The surface this antibody Fv covers is a mostly helical face of its target, a plasmid stabilization system protein. Hydrophobic side chains lie among lysines and acidic residues there, with a short loop at one edge.

Target sequence: MDRYTVNTPQTIFDQIKSIKNYIQDVLLSPDAALKTSQLLLEGIKSLQTFPERGFDADEKVGRQISKQYKTFGIVIANRKYLLFYNINTEDKIVNVTHLLPVKSDYAKLFL

Starting Fv: VH: QVQLVESGAEVKKPGSSVKVSCKASGGTSSYYAISWVRQAPGRGLEWMGRFNLFLDTTNYAQNFPGRVTITADKSTSTVYMELRSLTSDDTAVYYCARQDSITSLSVWGQGTMVTVSS VL: AIRMTQSPSTLSASVGDRVTITCRASQTVGSNLAWYQQKPGKAPKLLIYDASTLQSGVPSRFSGSGSGTEFTLTISSLQPDDFATYYCQQDGLSTPSTFGQGTRLEIK

The two are predicted to dock like this:
Amino acid sequence: MDRYTVNTPQTIFDQIKSIKNYIQDVLLSPDAALKTSQLLLEGIKSLQTFPERGFDADEKVGRQISKQYKTFGIVIANRKYLLFYNINTEDKIVNVTHLLPVKSDYAKLFL
Amino acid sequence: QVQLVESGAEVKKPGSSVKVSCKASGGTSSYYAISWVRQAPGRGLEWMGRFNLFLDTTNYAQNFPGRVTITADKSTSTVYMELRSLTSDDTAVYYCARQDSITSLSVWGQGTMVTVSS
Amino acid sequence: AIRMTQSPSTLSASVGDRVTITCRASQTVGSNLAWYQQKPGKAPKLLIYDASTLQSGVPSRFSGSGSGTEFTLTISSLQPDDFATYYCQQDGLSTPSTFGQGTRLEIK
Repeated sequence: MDRYTVNTPQTIFDQIKSIKNYIQDVLLSPDAALKTSQLLLEGIKSLQTFPERGFDADEKVGRQISKQYKTFGIVIANRKYLLFYNINTEDKIVNVTHLLPVKSDYAKLFL
Repeated sequence: QVQLVESGAEVKKPGSSVKVSCKASGGTSSYYAISWVRQAPGRGLEWMGRFNLFLDTTNYAQNFPGRVTITADKSTSTVYMELRSLTSDDTAVYYCARQDSITSLSVWGQGTMVTVSS
Repeated sequence: AIRMTQSPSTLSASVGDRVTITCRASQTVGSNLAWYQQKPGKAPKLLIYDASTLQSGVPSRFSGSGSGTEFTLTISSLQPDDFATYYCQQDGLSTPSTFGQGTRLEIK
């Protein structure tokens, strides 16, 4: 069973914190904020195995997101978020690139 | 309910190494990191490094170049910090501290005094 | 490494005073800023994380504000129990963390 190193940029952790803080401080739901942040981290960790299972994110958004790599996507955190990533199969590295709400106009971010 | 228990005080000679352990108990979450923070007598807090037990990643402070190694044994819920090439400037209390993966250091060990003298 | 500078280094105040401690980062840390209280002989205690979120069990007289490079810790009405040293910390999880040098709060 191949195990990948999941490279997660600081911006992704900052997004998770922002999501957590919104649920905690605006929606006044601290238990839900903690649970959501844990589910997001579980989604990232899940890419350690079989990351090729993801859908074609370039097709989904209608353009090539990365000039060097094909972009994959998975739905995580009770189907509320998308995680975009690419795979370096030679080095066994998954590079997380985006965390996006499923119910957002995320294709516009790539125009 | 989460508790961190560190290994006992140590007296070391210059040039040697020290390895301090930090055992976590009482929690059920695996979504955390352990940082090592030291404090020389009468001085401020100095962050040394972190092991993220959920993501299996490490980060080290730049002011300990090549001298610090942080490892974990998940089967015993124990994190280790090894500091090599000790000098008298390394005399300090060494704390381990737990951070839920996206928060800050909410649980601290009792501290381990390491004394480096000839 | 991101340098964290606290001011003042020492602060004297009376019970009931409003006290403000400042922390400046050498580059943006977003909201990845925590505040700790430490009493002599004890491990630090987390007060504030994510710049402004109060840790469970911490009295509401403590508050944090700021983002980017400038942050403040405020004690709205100083109590005798608040005599301590206070530290800020930047920590983004994927990069090395740093502490400020500390602010010693003396109560008259």

Nothing here is measured in a lab: both the structures and the effect of each swap are computed. Binder residues carry H: or L: for the heavy or light chain, target residues have no prefix, and numbering runs sequentially along each chain instead of following an antibody scheme. Each variant is compared with the parent sequence, meaning the best design up to that point.

In the starting model, H:Tyr31 and H:Phe54 lie along the helix bearing Leu41 and Glu42, H:Leu55 and L:Leu93 meet Phe13, and H:Ile102 rests against Ile16, Lys17 and Lys20. The light chain adds polar contacts through L:Asn32, L:Asp50, L:Gly92 and L:Ser94.

L:Ser94Asp is predicted to weaken binding sharply. This CDR-L3 serine lies against Gln10 and Phe13 and hydrogen bonds with Gln10, including its backbone. With aspartate, the Fv has no reliable placement on the target. A likely reason is that a hydroxyl can donate a hydrogen bond to a backbone carbonyl, while a carboxylate cannot and is costly to bury.

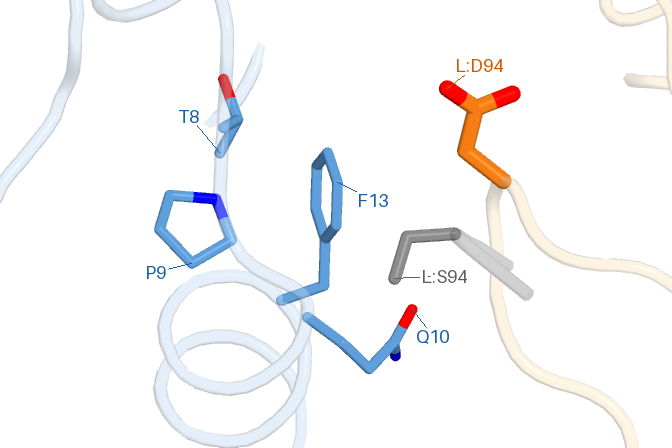
L:Ser94Asp beside Thr8, Pro9, Gln10 and Phe13, with the old side chain in gray, the new one in orange and target residues in blue. Throughout, dashed lines are the polar contacts of just the one model drawn; a bond that most other predictions lack is treated as absent in the text.

H:Ile102Gln, in CDR-H3, also brings a large drop in predicted binding. Isoleucine contacts Ile16, Lys17 and Lys20, whereas the glutamine variant yields no trustworthy complex. Lysine has a long hydrocarbon stem beneath its charge, so this patch probably suits a nonpolar partner better than its sequence suggests.

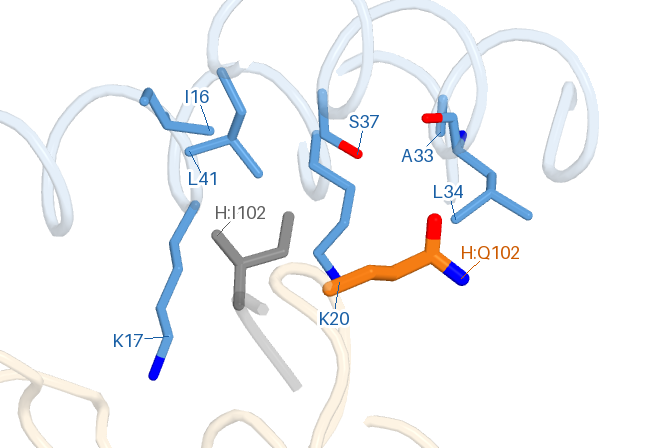
H:Ile102Gln overlaid on the parent's pose, among Ile16, Lys17, Lys20, Leu34 and Leu41.

H:Thr58Val + L:Ser52Thr + L:Asp91Asn is predicted to strengthen binding, and all three swaps enter the parent sequence. None of the new residues keeps a steady contact with the target, and of the old ones only L:Asp91 grazes it, at Lys17. The gains appear elsewhere: H:Tyr31 reaches Leu41, H:Leu55 reaches Lys45, and L:Ser94 hydrogen bonds to the Thr8 backbone. The loops may settle differently, but the contacts neither explain how nor single out one swap.

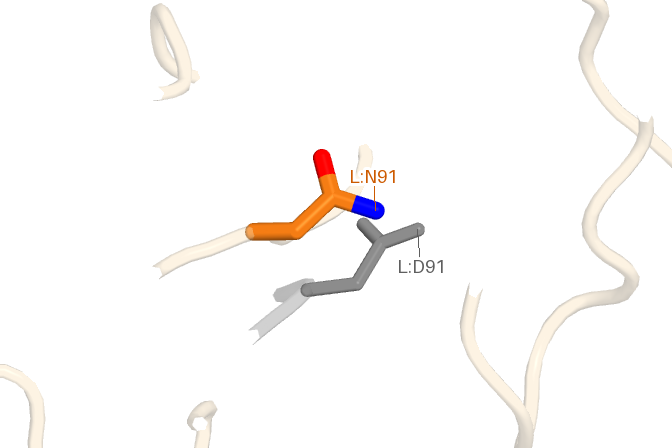
L:Asp91Asn, with no target residue near enough to draw.

With H:Tyr31Arg, predicted binding is much weaker. The CDR-H1 tyrosine lies across Gln38, Leu41 and Glu42 and hydrogen bonds to Glu42. Arginine might look like a natural partner for that glutamate, yet no convincing bound arrangement emerges. The ring's broad contact with the helix seems to be worth more than a possible charge pair.

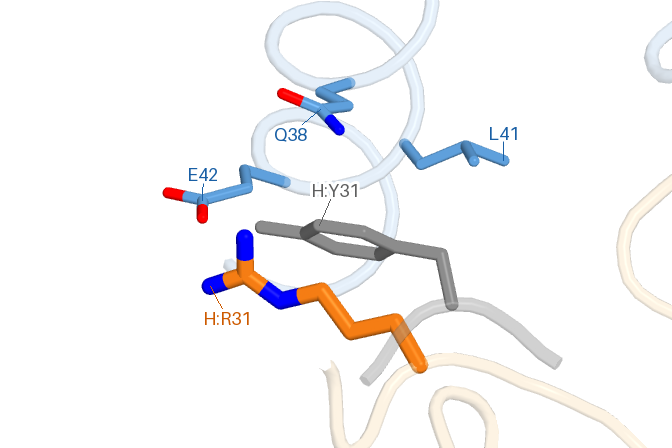
H:Tyr31Arg placed on the parent's pose, next to Gln38, Leu41 and Glu42.

The CDR-L2 swap L:Asp50Asn is predicted to weaken binding greatly. In the parent sequence, aspartate sits against Lys17 and forms a salt bridge with it, while the asparagine variant cannot be positioned with confidence. The two side chains are almost the same size, which points to the lost negative charge as the cause.

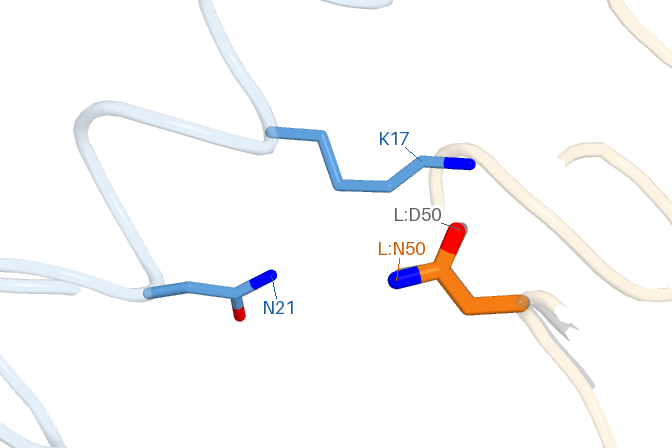
L:Asp50Asn overlaid on the parent's pose, near Lys17 and Asn21.

H:Leu55Pro weakens predicted binding by a wide margin. This CDR-H2 leucine spans Phe13, Ile44 and Lys45, and its backbone hydrogen bonds to Gln48. The proline complex is too uncertain to read. Proline has less reach, lacks a backbone NH and restricts the loop, and any of these could be responsible.

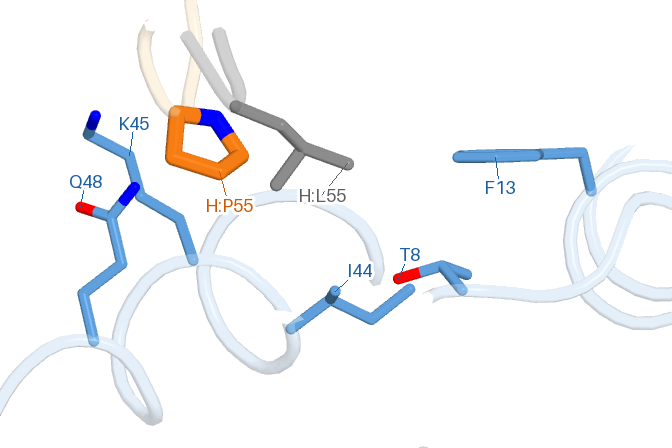
H:Leu55Pro set into the parent's pose, with Phe13, Ile44, Lys45 and Gln48.

Next door, H:Phe54Glu is predicted to weaken binding severely. The phenylalanine ring leans on Phe13 and Leu41 while its backbone hydrogen bonds to Lys45, and with glutamate no dependable pose remains. Putting a charge against those hydrophobic residues probably costs more than the nearby lysine can repay.

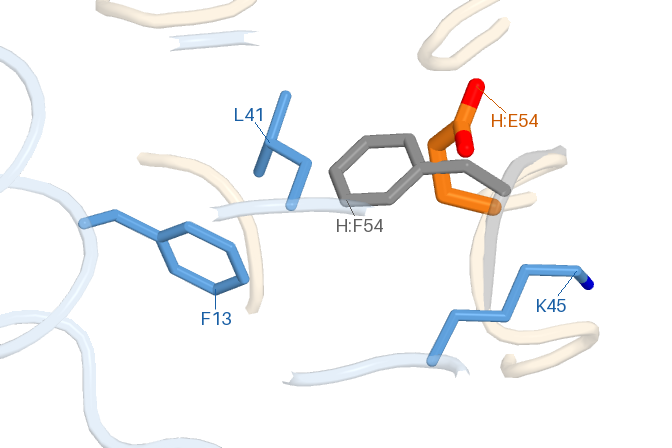
H:Phe54Glu on the parent's pose, beside Phe13, Leu41 and Lys45.

L:Asp50Glu strengthens predicted binding and is carried forward. Aspartate both touches Lys17 and forms a salt bridge with it, whereas glutamate in this model only touches it, so the contacts do not account for the gain. Read alongside the asparagine variant, the result suggests that the charge matters and that a longer side chain presents it better to this lysine-rich stretch.

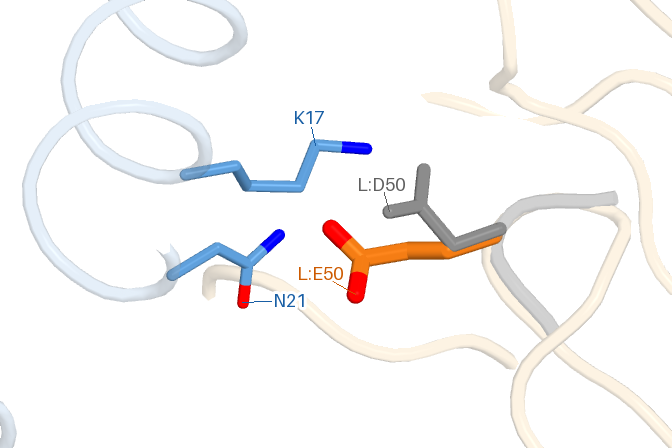
L:Asp50Glu next to Lys17 and Asn21.

For H:Phe54Ser + H:Leu55Val + H:Ile102Glu, the prediction is far weaker binding. The original residues cover Leu41 and Lys45 (H:Phe54), Phe13, Ile44 and Lys45 (H:Leu55), and Lys17 and Lys20 (H:Ile102). The variant finds no credible fit. Stripping so much hydrophobic surface at once is a plausible cause, though the blame cannot be divided among the swaps.

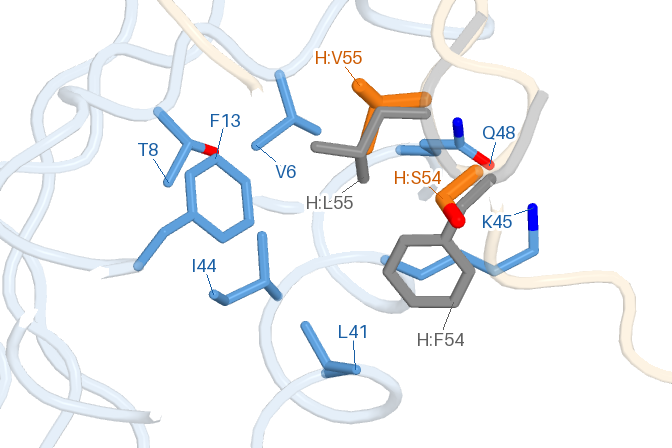
H:Phe54Ser and H:Leu55Val overlaid on the parent's pose, facing Phe13, Leu41, Ile44, Lys45 and Gln48.

H:Ser101Ile is predicted to strengthen binding greatly, and it joins the parent sequence. Serine only brushes Leu41, while isoleucine packs against it. The neighboring H:Ile102 changes partners too, giving up Lys17, picking up Leu34 and Ser37, and making a backbone hydrogen bond to Lys20. The larger nonpolar side chain appears both to cover Leu41 and to seat CDR-H3 better between the helices.

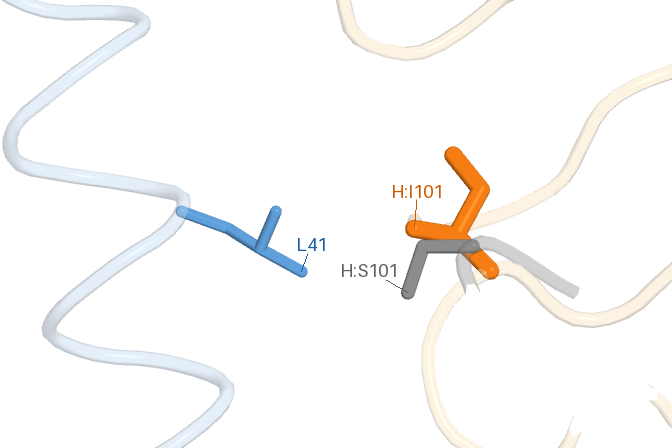
H:Ser101Ile beside Leu41.

L:Glu50Gln + L:Gly92Ala + L:Ser94Asn substantially weakens predicted binding. In the current parent sequence, L:Glu50 forms a salt bridge with Lys20 and a hydrogen bond to Asn21, but glutamine retains only the contact with Lys17. Alanine makes closer contact with Gln10 than glycine does. L:Asn94 keeps the hydrogen bond to the Thr8 backbone but loses serine's hydrogen bonds with Gln10 and its contact with Phe13. H:Ile102 also returns to Lys17, letting go of Leu34 and its hydrogen bond to Lys20. The lost polar contacts are likely culprits, although no swap is isolated.

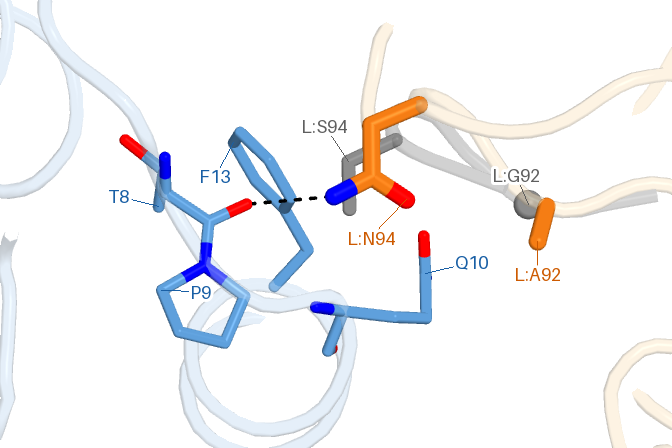
L:Gly92Ala and L:Ser94Asn along Thr8, Pro9, Gln10 and Phe13.

H:Phe54Tyr + L:Asn32Trp + L:Ser94Ile is predicted to weaken binding drastically, with no well-defined complex to inspect. Tryptophan replaces a small CDR-L1 residue that hydrogen bonds to Asp14 and Lys17, isoleucine removes the hydroxyl beside the target loop, and tyrosine adds one to the ring that rests on Leu41. Each could hurt, so this variant does not show whether tyrosine alone is tolerated.

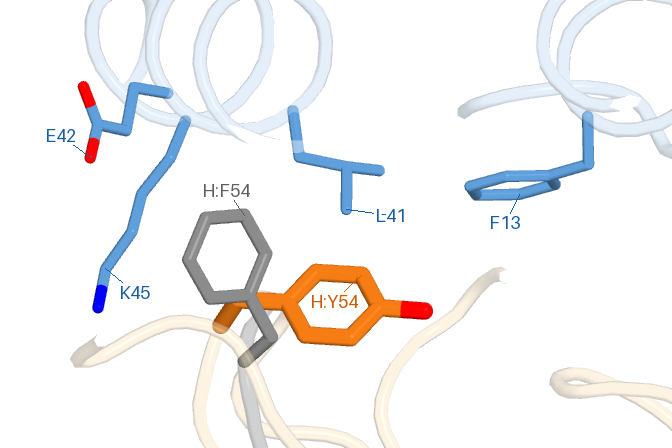
H:Phe54Tyr with Phe13, Leu41, Glu42 and Lys45.

H:Thr103Gln leaves predicted binding about the same and is not kept. Threonine just skims Lys20, and glutamine skims Lys20 and Leu34. This position seems to lie at the rim of the interface, where neither side chain contributes much.

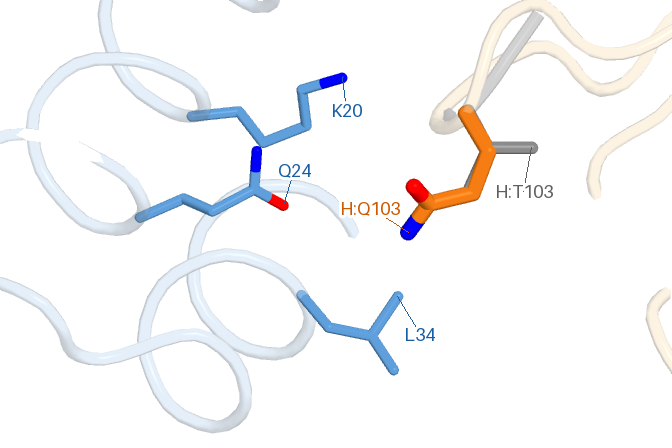
H:Thr103Gln near Lys20, Gln24 and Leu34.

With H:Phe54Gly, binding is predicted to be much weaker. Phenylalanine covers Leu41, Glu42 and Lys45 and makes a backbone hydrogen bond to Lys45, while glycine has only glancing contact with Lys45 and Gln48. H:Tyr31 also loses its contact with Gln38 and its hydrogen bond to Glu42, and H:Ile102 loses its hydrogen bond to Lys20. A new contact between H:Ile101 and Ile16 does not compensate. Bulk at this position apparently helps hold the neighboring loops in place too.

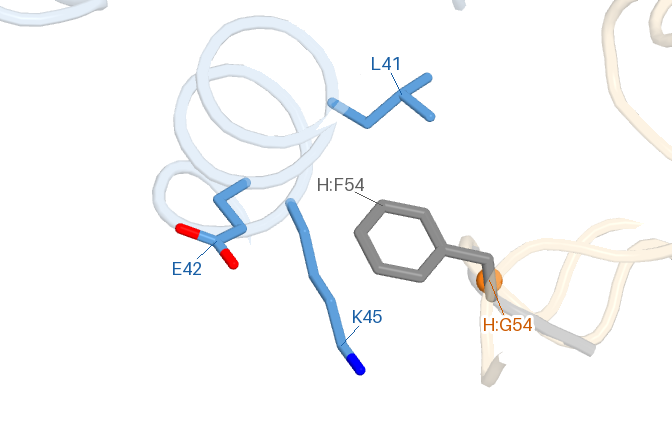
H:Phe54Gly opposite Leu41, Glu42 and Lys45.

H:Phe54Leu makes essentially no difference to predicted binding, so the parent sequence keeps phenylalanine. Leucine drops the Glu42 contact but still lies against Leu41 and Lys45 and retains the backbone hydrogen bond. Set against glycine and glutamate, this suggests that the site needs a sizable hydrophobic side chain, which need not be aromatic.

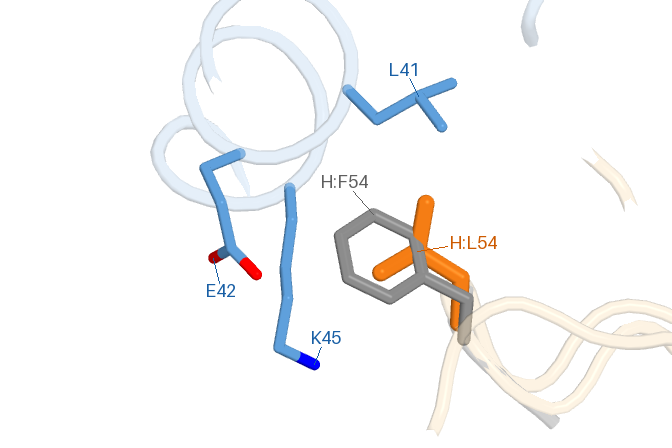
H:Phe54Leu alongside Leu41, Glu42 and Lys45.

The best design overall carries H:Thr58Val + H:Ser101Ile + L:Asp50Glu + L:Ser52Thr + L:Asp91Asn. It is predicted to bind much more strongly than the starting Fv, and its interface is modelled with confidence.

Final Fv: VH: QVQLVESGAEVKKPGSSVKVSCKASGGTSSYYAISWVRQAPGRGLEWMGRFNLFLDTVNYAQNFPGRVTITADKSTSTVYMELRSLTSDDTAVYYCARQDIITSLSVWGQGTMVTVSS VL: AIRMTQSPSTLSASVGDRVTITCRASQTVGSNLAWYQQKPGKAPKLLIYEATTLQSGVPSRFSGSGSGTEFTLTISSLQPDDFATYYCQQNGLSTPSTFGQGTRLEIK

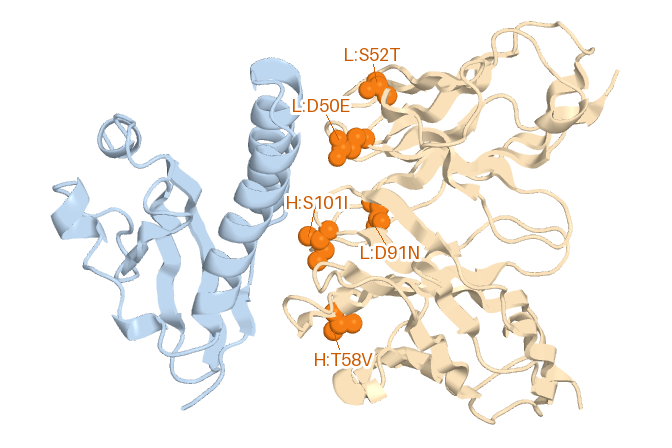
The whole final complex, with the target in pale blue, the binder in pale orange and side chains that differ from the start as orange spheres.

Against this target, the predictions favor hydrophobic heavy-chain residues over Phe13, Leu34, Leu41 and Ile44. That means phenylalanine or leucine at H:54, leucine at H:55, and isoleucine at H:101 and H:102, with H:Tyr31 adding ring contact and a hydrogen bond to Glu42. The largest predicted gain comes from turning a marginal contact with Leu41 into real packing.

On the light chain, they favor an acidic residue at L:50 facing Lys17 and Lys20, with glutamate ahead of aspartate. The best model also keeps L:Leu93 on Phe13 and small hydrogen-bonding residues nearby: L:Ser94 against the Thr8 to Gln10 loop, and L:Asn32, never changed alone, against Asp14 and Lys17.

The swaps to avoid, going by these predictions, are those that neutralize L:50, put aspartate at L:94 or proline at H:55, remove the side chain at H:54, or trade a hydrophobic contact at H:31, H:54 or H:102 for a charged or strongly polar residue, even when the target offers an opposite charge close by.